# Designing a minibinder against aminodeoxychorismate synthase component 2

The target is bacterial aminodeoxychorismate synthase component 2.

Target sequence: MILLIDNYDSFTWNLYQYFCELGAQVEVRRNDEITLADIAIMAPKKIVISPGPCTPDESGISLEVIRHYAGTLPILGVCLGHQAIAQVFGARIVRAQQVMHGKTSPITHTRQGVFRGLNNPLTVTRYHSLLIDPPSLPDCFEVTAWSETQEIMGIRHRQWDLEGVQFHPESILSEQGHALLNNFLHRADF

Starting binder sequence: GIEEEILRLLRENGYTPVLGFDEEDEFWHVTAVDASGYRVYLAAQTLERLLRYVKMFLEHVNR

In silico complex, binder last:
């Protein structure tokens, strides 16, 4: 069973549907309607942190969940969730030079982690005004994907199953969204 | 039809839906907002698949 933390994002249910179509059992809980004690009782096999508005500081329990379970359970962060993962480890989240509102763009990636076996470049959908500040990314993470202007589009912890993407694989305009999410469900390279 | 069934199911469960087909991306899109302002977005290439998504969503939230 996968626990999907909903940061009050309308796209959370597209992400839910994509995982269900891949055969996963998914439980969705809002970021202010679940506690660490509840999660311990649920005993999920993996955790996904959804997109959401604002900054990681407004993501309810998401930061605490990442702090508690990083290195213990697989975690995937999408958009806000990706930023939250980076922030827990000390990265700064800054305003993007160009706000992206439902635009597609190509990204280049390392073919590692969730990008295993995907097209390179990969066309993805972006909905964000914030980004990880590249100099602030801690050494425990590697960058796994970039935009044409060298914005960070993916990160992966060097030791733990802890990964994030800045774009929306659950968007219908994103290339290979199911395959990307399937790579999280079925890890072969760690 | 299927459009009316999607709208009926969402309305019966407290959502105000807007459903449409976008000719540019060729997908059916539904946005549904409840009384608290909570927004749900779903999209699928066919109305049949979108109806299935709506049913799965409603089954989950009504548990």
């Amino acid at each position: 069973m996968i626990l999907l933390i909903d940061n009050y994002d309308s796209f959370t249910w597209n992400l839910y549907q994509y995982f269900c179509e891949l055969g996963a059992q998914v439980e969705v809980r809002r970021n202010d309607e679940i506690t660490l004690a509840d999660i311990a009782i649920m005993a999920p096999k993996k955790i996904v942190i959804s997109p959401g508005p604002c900054t990681p500081d407004e993501s309810g329990i998401s930061l605490e969940v990442i702090r508690h379970y990083a290195g213990t359970l697989p975690i995937l962060g999408v958009c806000l969730g990706h930023q939250a993962i980076a922030q827990v480890f000390g990265a700064r989240i800054v305003r993007a030079q160009q706000v992206m509102h439902g635009k597609t763009s190509p990204i280049t990636h390392t073919r590692q982690g969730v990008f295993r076996g995907l097209n390179n470049p990969l066309t993805v959908t972006r909905y964000h005004s914030l980004l990880i500040d590249p100099p602030s990314l801690p050494d425990c993470f590697e960058v796994t994907a970039w935009s044409e202007t060298q914005e960070i589009m993916g990160i992966r912890h060097r030791q733990w199953d802890l990964e994030g993407v800045q774009f929306h694989p659950e968007s219908i305009l994103s290339e290979q969204g199911h395959a990307l999410l399937n790579n999280f469900l079925h890890r072969a390279d760690f | 039809g299927i459009e009316e069934e999607i709208l009926r199911l969402l309305r019966e469960n407290g959502y105000t839906p807007v459903l449409g087909f976008d000719e540019e991306d060729e997908f059916w899109h539904v946005t549904a907002v409840d009384a608290s302002g909570y927004r749900v977005y779903l999209a699928a290439q066919t109305l049949e698949r979108l109806l299935r998504y709506v049913k799965m969503f409603l089954e989950h939230v009504n548990r």

All structures and outcomes here are computed, and none is confirmed by experiment.

## Round 1

The binder changes A to K at position 43, in strand 3, where alanine rests against target I172. Does the variant show enhanced predicted affinity over the starting design?

Prediction: No, greatly diminished. No reliable bound arrangement emerges. A long, charged lysine probably fits poorly beside the nonpolar isoleucine.

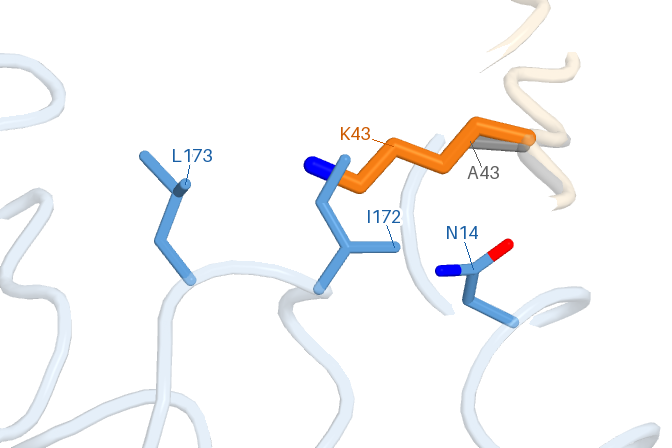
A to K at position 43, overlaid on the starting pose, with the old side chain gray, the new one orange and target N14, I172 and L173 blue. Only one of the repeated predictions is pictured each time, with dashes for its possible hydrogen bonds; a bond that most other predictions lack is treated as absent in the text.

## Round 2

Binder H60, in helix 2, touches target W13, Y16 and V28 and hydrogen-bonds to the V28 backbone. Gain, loss or no change from H to F at position 60?

Prediction: A large loss. The binder's placement becomes uncertain. Phenylalanine keeps a ring but cannot make that hydrogen bond, which may explain the drop.

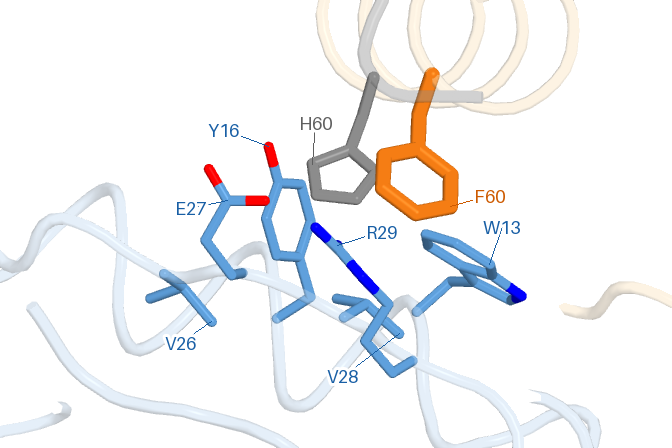
H to F at position 60, with target W13, Y16 and V28.

## Round 3

Binder Y38, in strand 3, hydrogen-bonds to target D6 and W13 and touches Y8 and R30. Binder R49, in helix 2, forms a salt bridge with target E21. Where does Y to E at position 38, with R to Y at position 49, land relative to the current lead?

Prediction: Far below it. No convincing complex forms. Glutamate may repel target D6, and tyrosine cannot replace the salt bridge, but the effects cannot be separated.

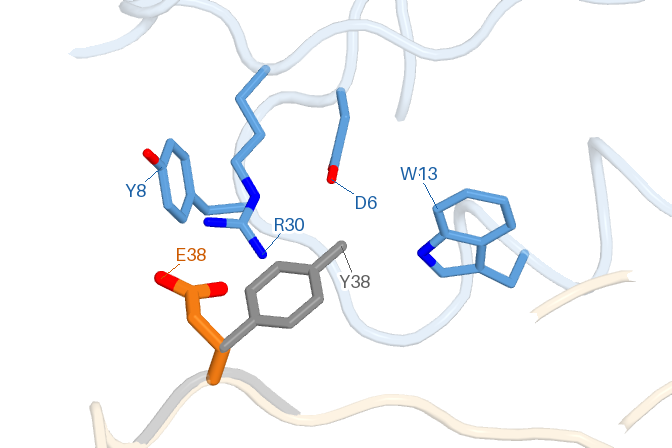
Y to E at position 38, overlaid on the earlier pose, with target D6, Y8, W13 and R30.

## Round 4

Binder V40, in strand 3, lies against target W13. What is the expected binding outcome of V to Y at position 40?

Prediction: Impaired binding. The variant has no well-defined placement, perhaps because tyrosine is too bulky for the space beside the tryptophan.

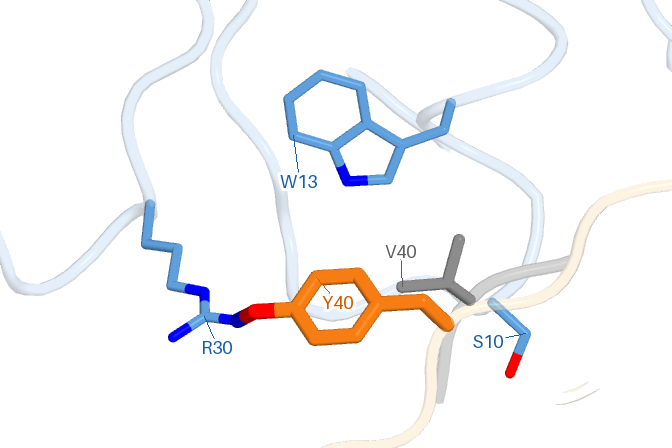
V to Y at position 40, with target S10, W13 and R30.

## Round 5

Binder F57 meets target W13 from helix 2. Is modelled binding lower or higher after F to Y at position 57?

Prediction: Lower. The docking is uncertain. The only addition is a hydroxyl, suggesting that this site is sensitive to shape or polarity.

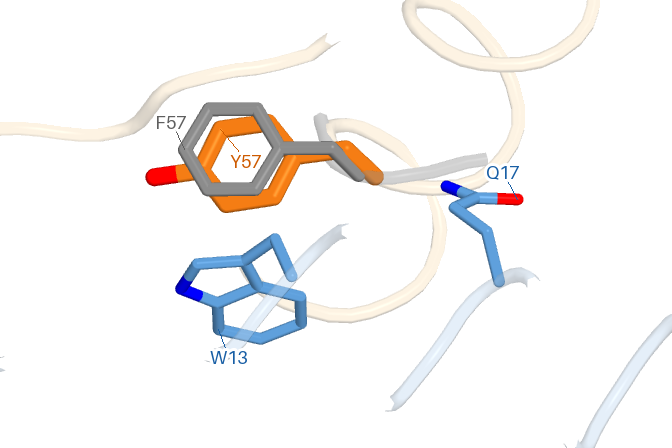
F to Y at position 57, with target W13 and Q17.

## Round 6

Binder Y41, in strand 3, touches target S10 and F11 and shares a backbone hydrogen bond with S10. Binder R49 pairs with target E21. Does Y to H at position 41, with R to I at position 49, enhance predicted affinity over the current lead?

Prediction: No, it is diminished. No dependable interface appears. The smaller ring, the missing positive charge or both could be responsible.

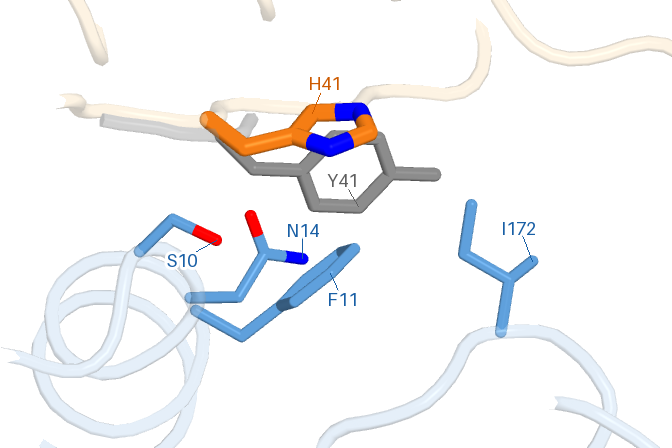
Y to H at position 41, with target S10, F11, N14 and I172.

## Round 7

In the binder's helix 2, R52 has no consistent target partner, while F57 contacts target W13. Gain, loss or no change from R to P at position 52 with F to L at position 57?

Prediction: A large loss. The binder cannot be placed reliably. Proline may disrupt the helix, and leucine may cover the tryptophan less well.

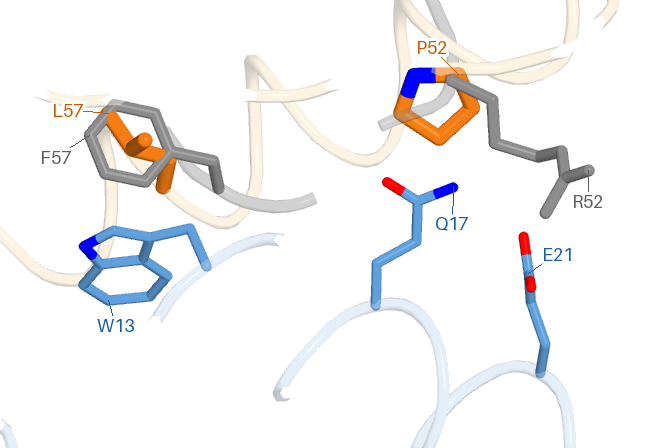
R to P at position 52 and F to L at position 57, with target W13, Q17 and E21.

## Round 8

Binder D25, in a loop, touches target I172, and binder R39, in strand 3, touches target S10. Where does D to Y at position 25, with R to K at position 39, land relative to the current lead?

Prediction: Far above it, and both changes carry forward. Y25 lies against target L173, while K39 only grazes S10. Binder A43 trades its contact with target I172 for a backbone hydrogen bond to target N14, and binder R52 gains a salt bridge with target E21. An aromatic ring plausibly suits the nonpolar target loop better than aspartate, though neither change is tested alone.

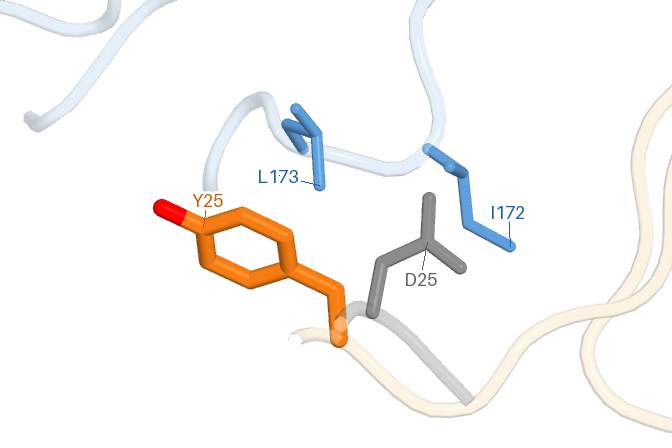
D to Y at position 25, with target I172 and L173.

## Round 9

Binder F27, in strand 2, covers target I172 and L173, while binder A44, in strand 3, just brushes I172. What is the expected binding outcome of F to A at position 27 with A to R at position 44?

Prediction: Severely impaired binding. A27 reaches only I172, which binder A43 also touches again. R44 forms a salt bridge with target E21, but binder R49 and R52 lose theirs. Reduced nonpolar coverage and competition for the glutamate may both contribute.

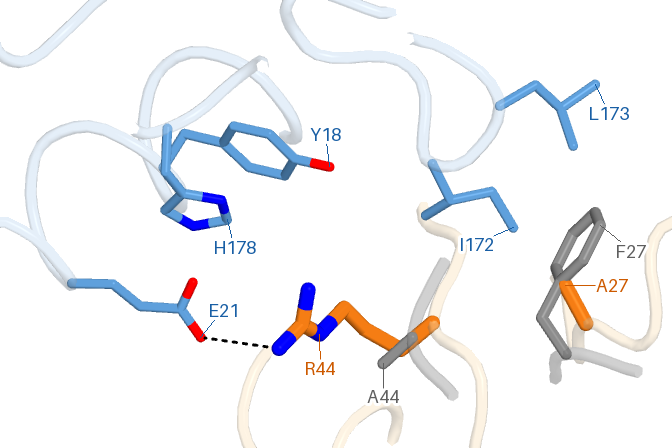
F to A at position 27 and A to R at position 44, with target E21, I172 and L173.

## Round 10

Binder F57 sits against target W13, and the binder's terminal R63 forms a salt bridge with target E27. Is modelled binding lower or higher after F to H at position 57 with R to A at position 63?

Prediction: Much lower. H57 still meets W13, but A63 has no lasting contact. Binder Y38 loses its hydrogen bonds to target D6 and W13, and binder M56 loses touch with target Q17. A more polar ring may unsettle the W13 cluster, compounding the missing salt bridge.

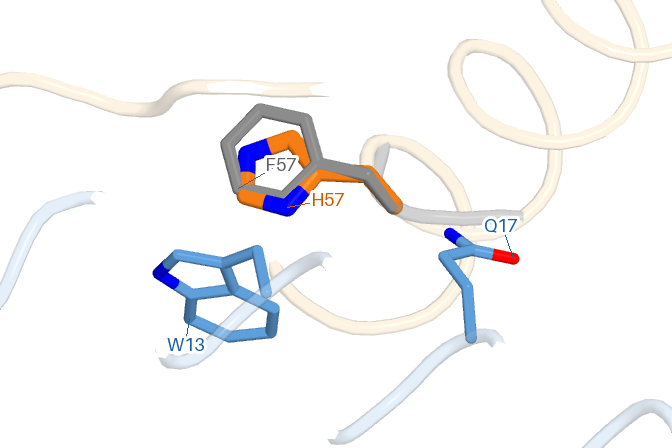
F to H at position 57, with target W13 and Q17.

## Round 11

The binder changes R to Y at position 63, where arginine pairs with target E27. Does this variant show enhanced predicted affinity over the current lead?

Prediction: No, diminished. Y63 finds no stable partner. Because this change stands alone, it suggests that the charge pair matters even at the chain's end.

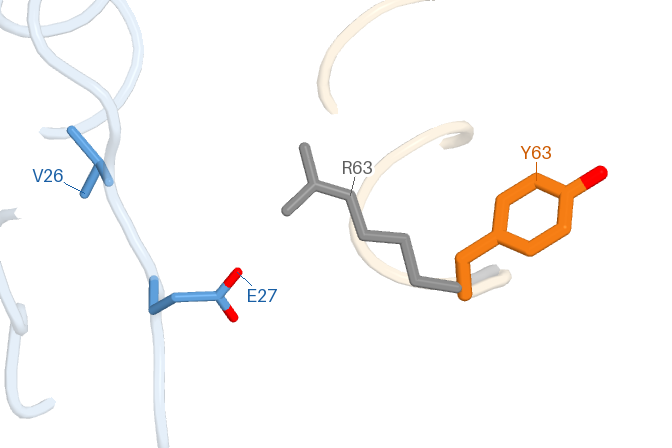
R to Y at position 63, with target V26 and E27.

## Round 12

Binder M56, in helix 2, touches Q17 and C20 on a target helix. Gain, loss or no change from M to R at position 56?

Prediction: A large gain, making this the current lead. R56 keeps those contacts, reaches target Y16 and hydrogen-bonds to Q17. Binder L42 also meets Q17, although binder R52 and H60 lose contact with target E21 and E27, respectively. Arginine's long stem probably replaces methionine's packing while its tip adds a polar bond.

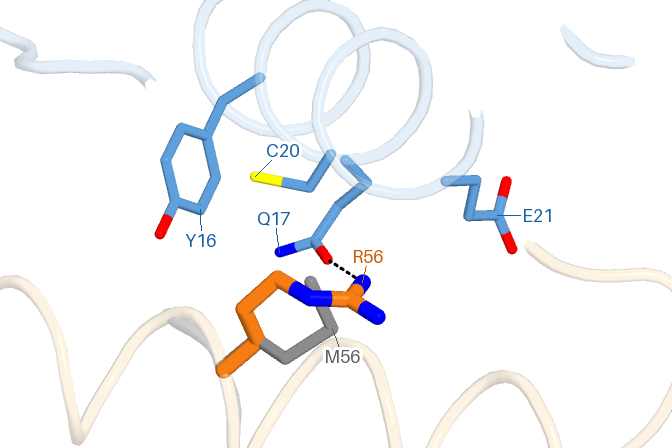
M to R at position 56, with target Y16, Q17, C20 and E21.

## Round 13

Binder F27 and the binder's loop residue Q45 both touch target I172. Where does F to Y at position 27, with Q to R at position 45, land relative to the current lead?

Prediction: On par, so neither change is kept. Both new residues still contact I172. The retained ring and long side chain probably offer much the same surface.

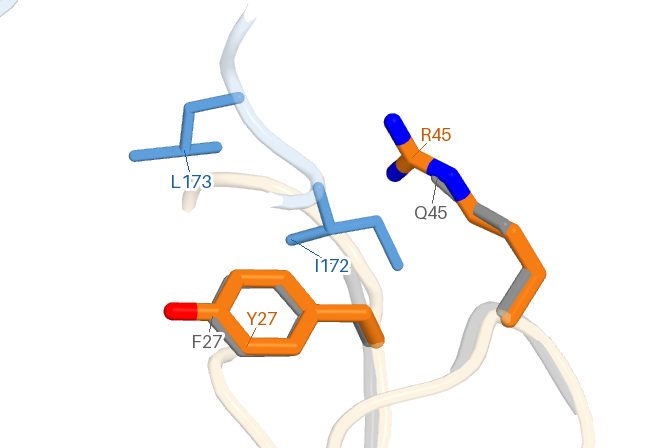
F to Y at position 27 and Q to R at position 45, with target I172 and L173.

## Round 14

Binder L42, in strand 3, rests against target W13 and Q17. What is the expected binding outcome of L to F at position 42?

Prediction: Essentially unchanged binding, and leucine stays. F42 keeps the same partners, and binder A43 regains target I172. Binder H60 gives up its contacts with target V28 but hydrogen-bonds to target Y16 and touches E27. These shifts may cancel out.

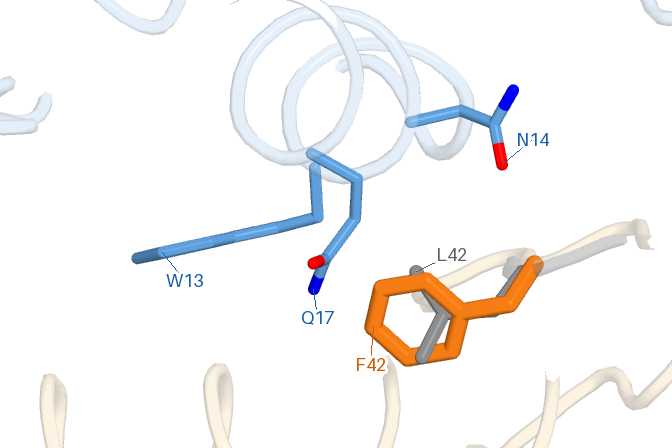
L to F at position 42, with target W13, N14 and Q17.

## Round 15

Binder Y53, in helix 2, lies against target Q17 and E21, with a backbone hydrogen bond to Q17 and another hydrogen bond to E21. Is modelled binding lower or higher after Y to E at position 53?

Prediction: Much lower. E53 keeps the Q17 contacts but puts negative charge beside E21, making repulsion a likely cause. Binder R49 loses its salt bridge to E21, and binder A43 its hydrogen bond to target N14. New contacts from binder H60 to target Y16 and E27 do not compensate.

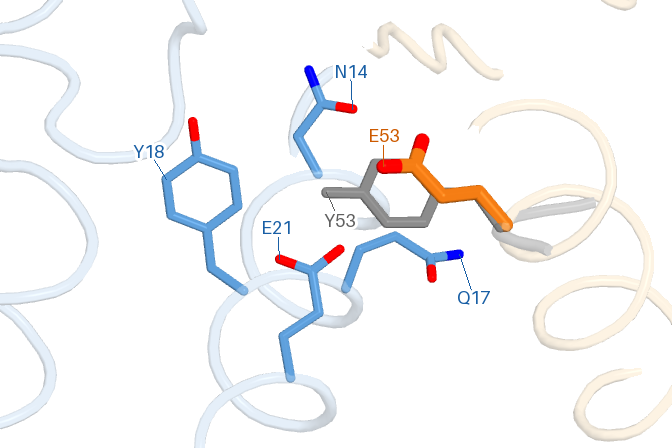
Y to E at position 53, with target N14, Q17, Y18 and E21.

## What the predictions favor

The best design combines D to Y at position 25, R to K at position 39 and M to R at position 56. Its predicted binding is far better than the starting design's.

Final binder sequence: GIEEEILRLLRENGYTPVLGFDEEYEFWHVTAVDASGYKVYLAAQTLERLLRYVKRFLEHVNR

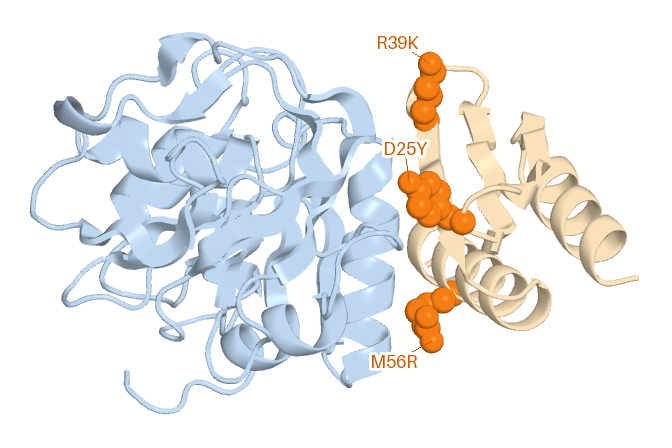
The final complex, with the target pale blue, the binder pale orange and side chains that differ from the start as orange spheres.

The predictions favor surrounding target W13 with nonpolar binder residues: V40, F57, V61 and leucine or phenylalanine at position 42. Binder Y38 and H60 add hydrogen-bonding rings, while the backbones of binder Y41 and A43 bond to target S10 and N14. Aromatic residues at binder positions 25 and 27 appear to suit target L173 and I172, though that evidence comes from paired changes.

Along the target helix, the predictions favor binder R56 and Y53, which combine packing with hydrogen bonds. Positive charges at binder positions 49 and 63 complement target E21 and E27.

They disfavor lysine at binder position 43, tyrosine at 40, phenylalanine at 60 and replacing F57 or R63. Acidic side chains facing target E21 also fare poorly, as may an acid near target D6 or proline within the binder's helix 2.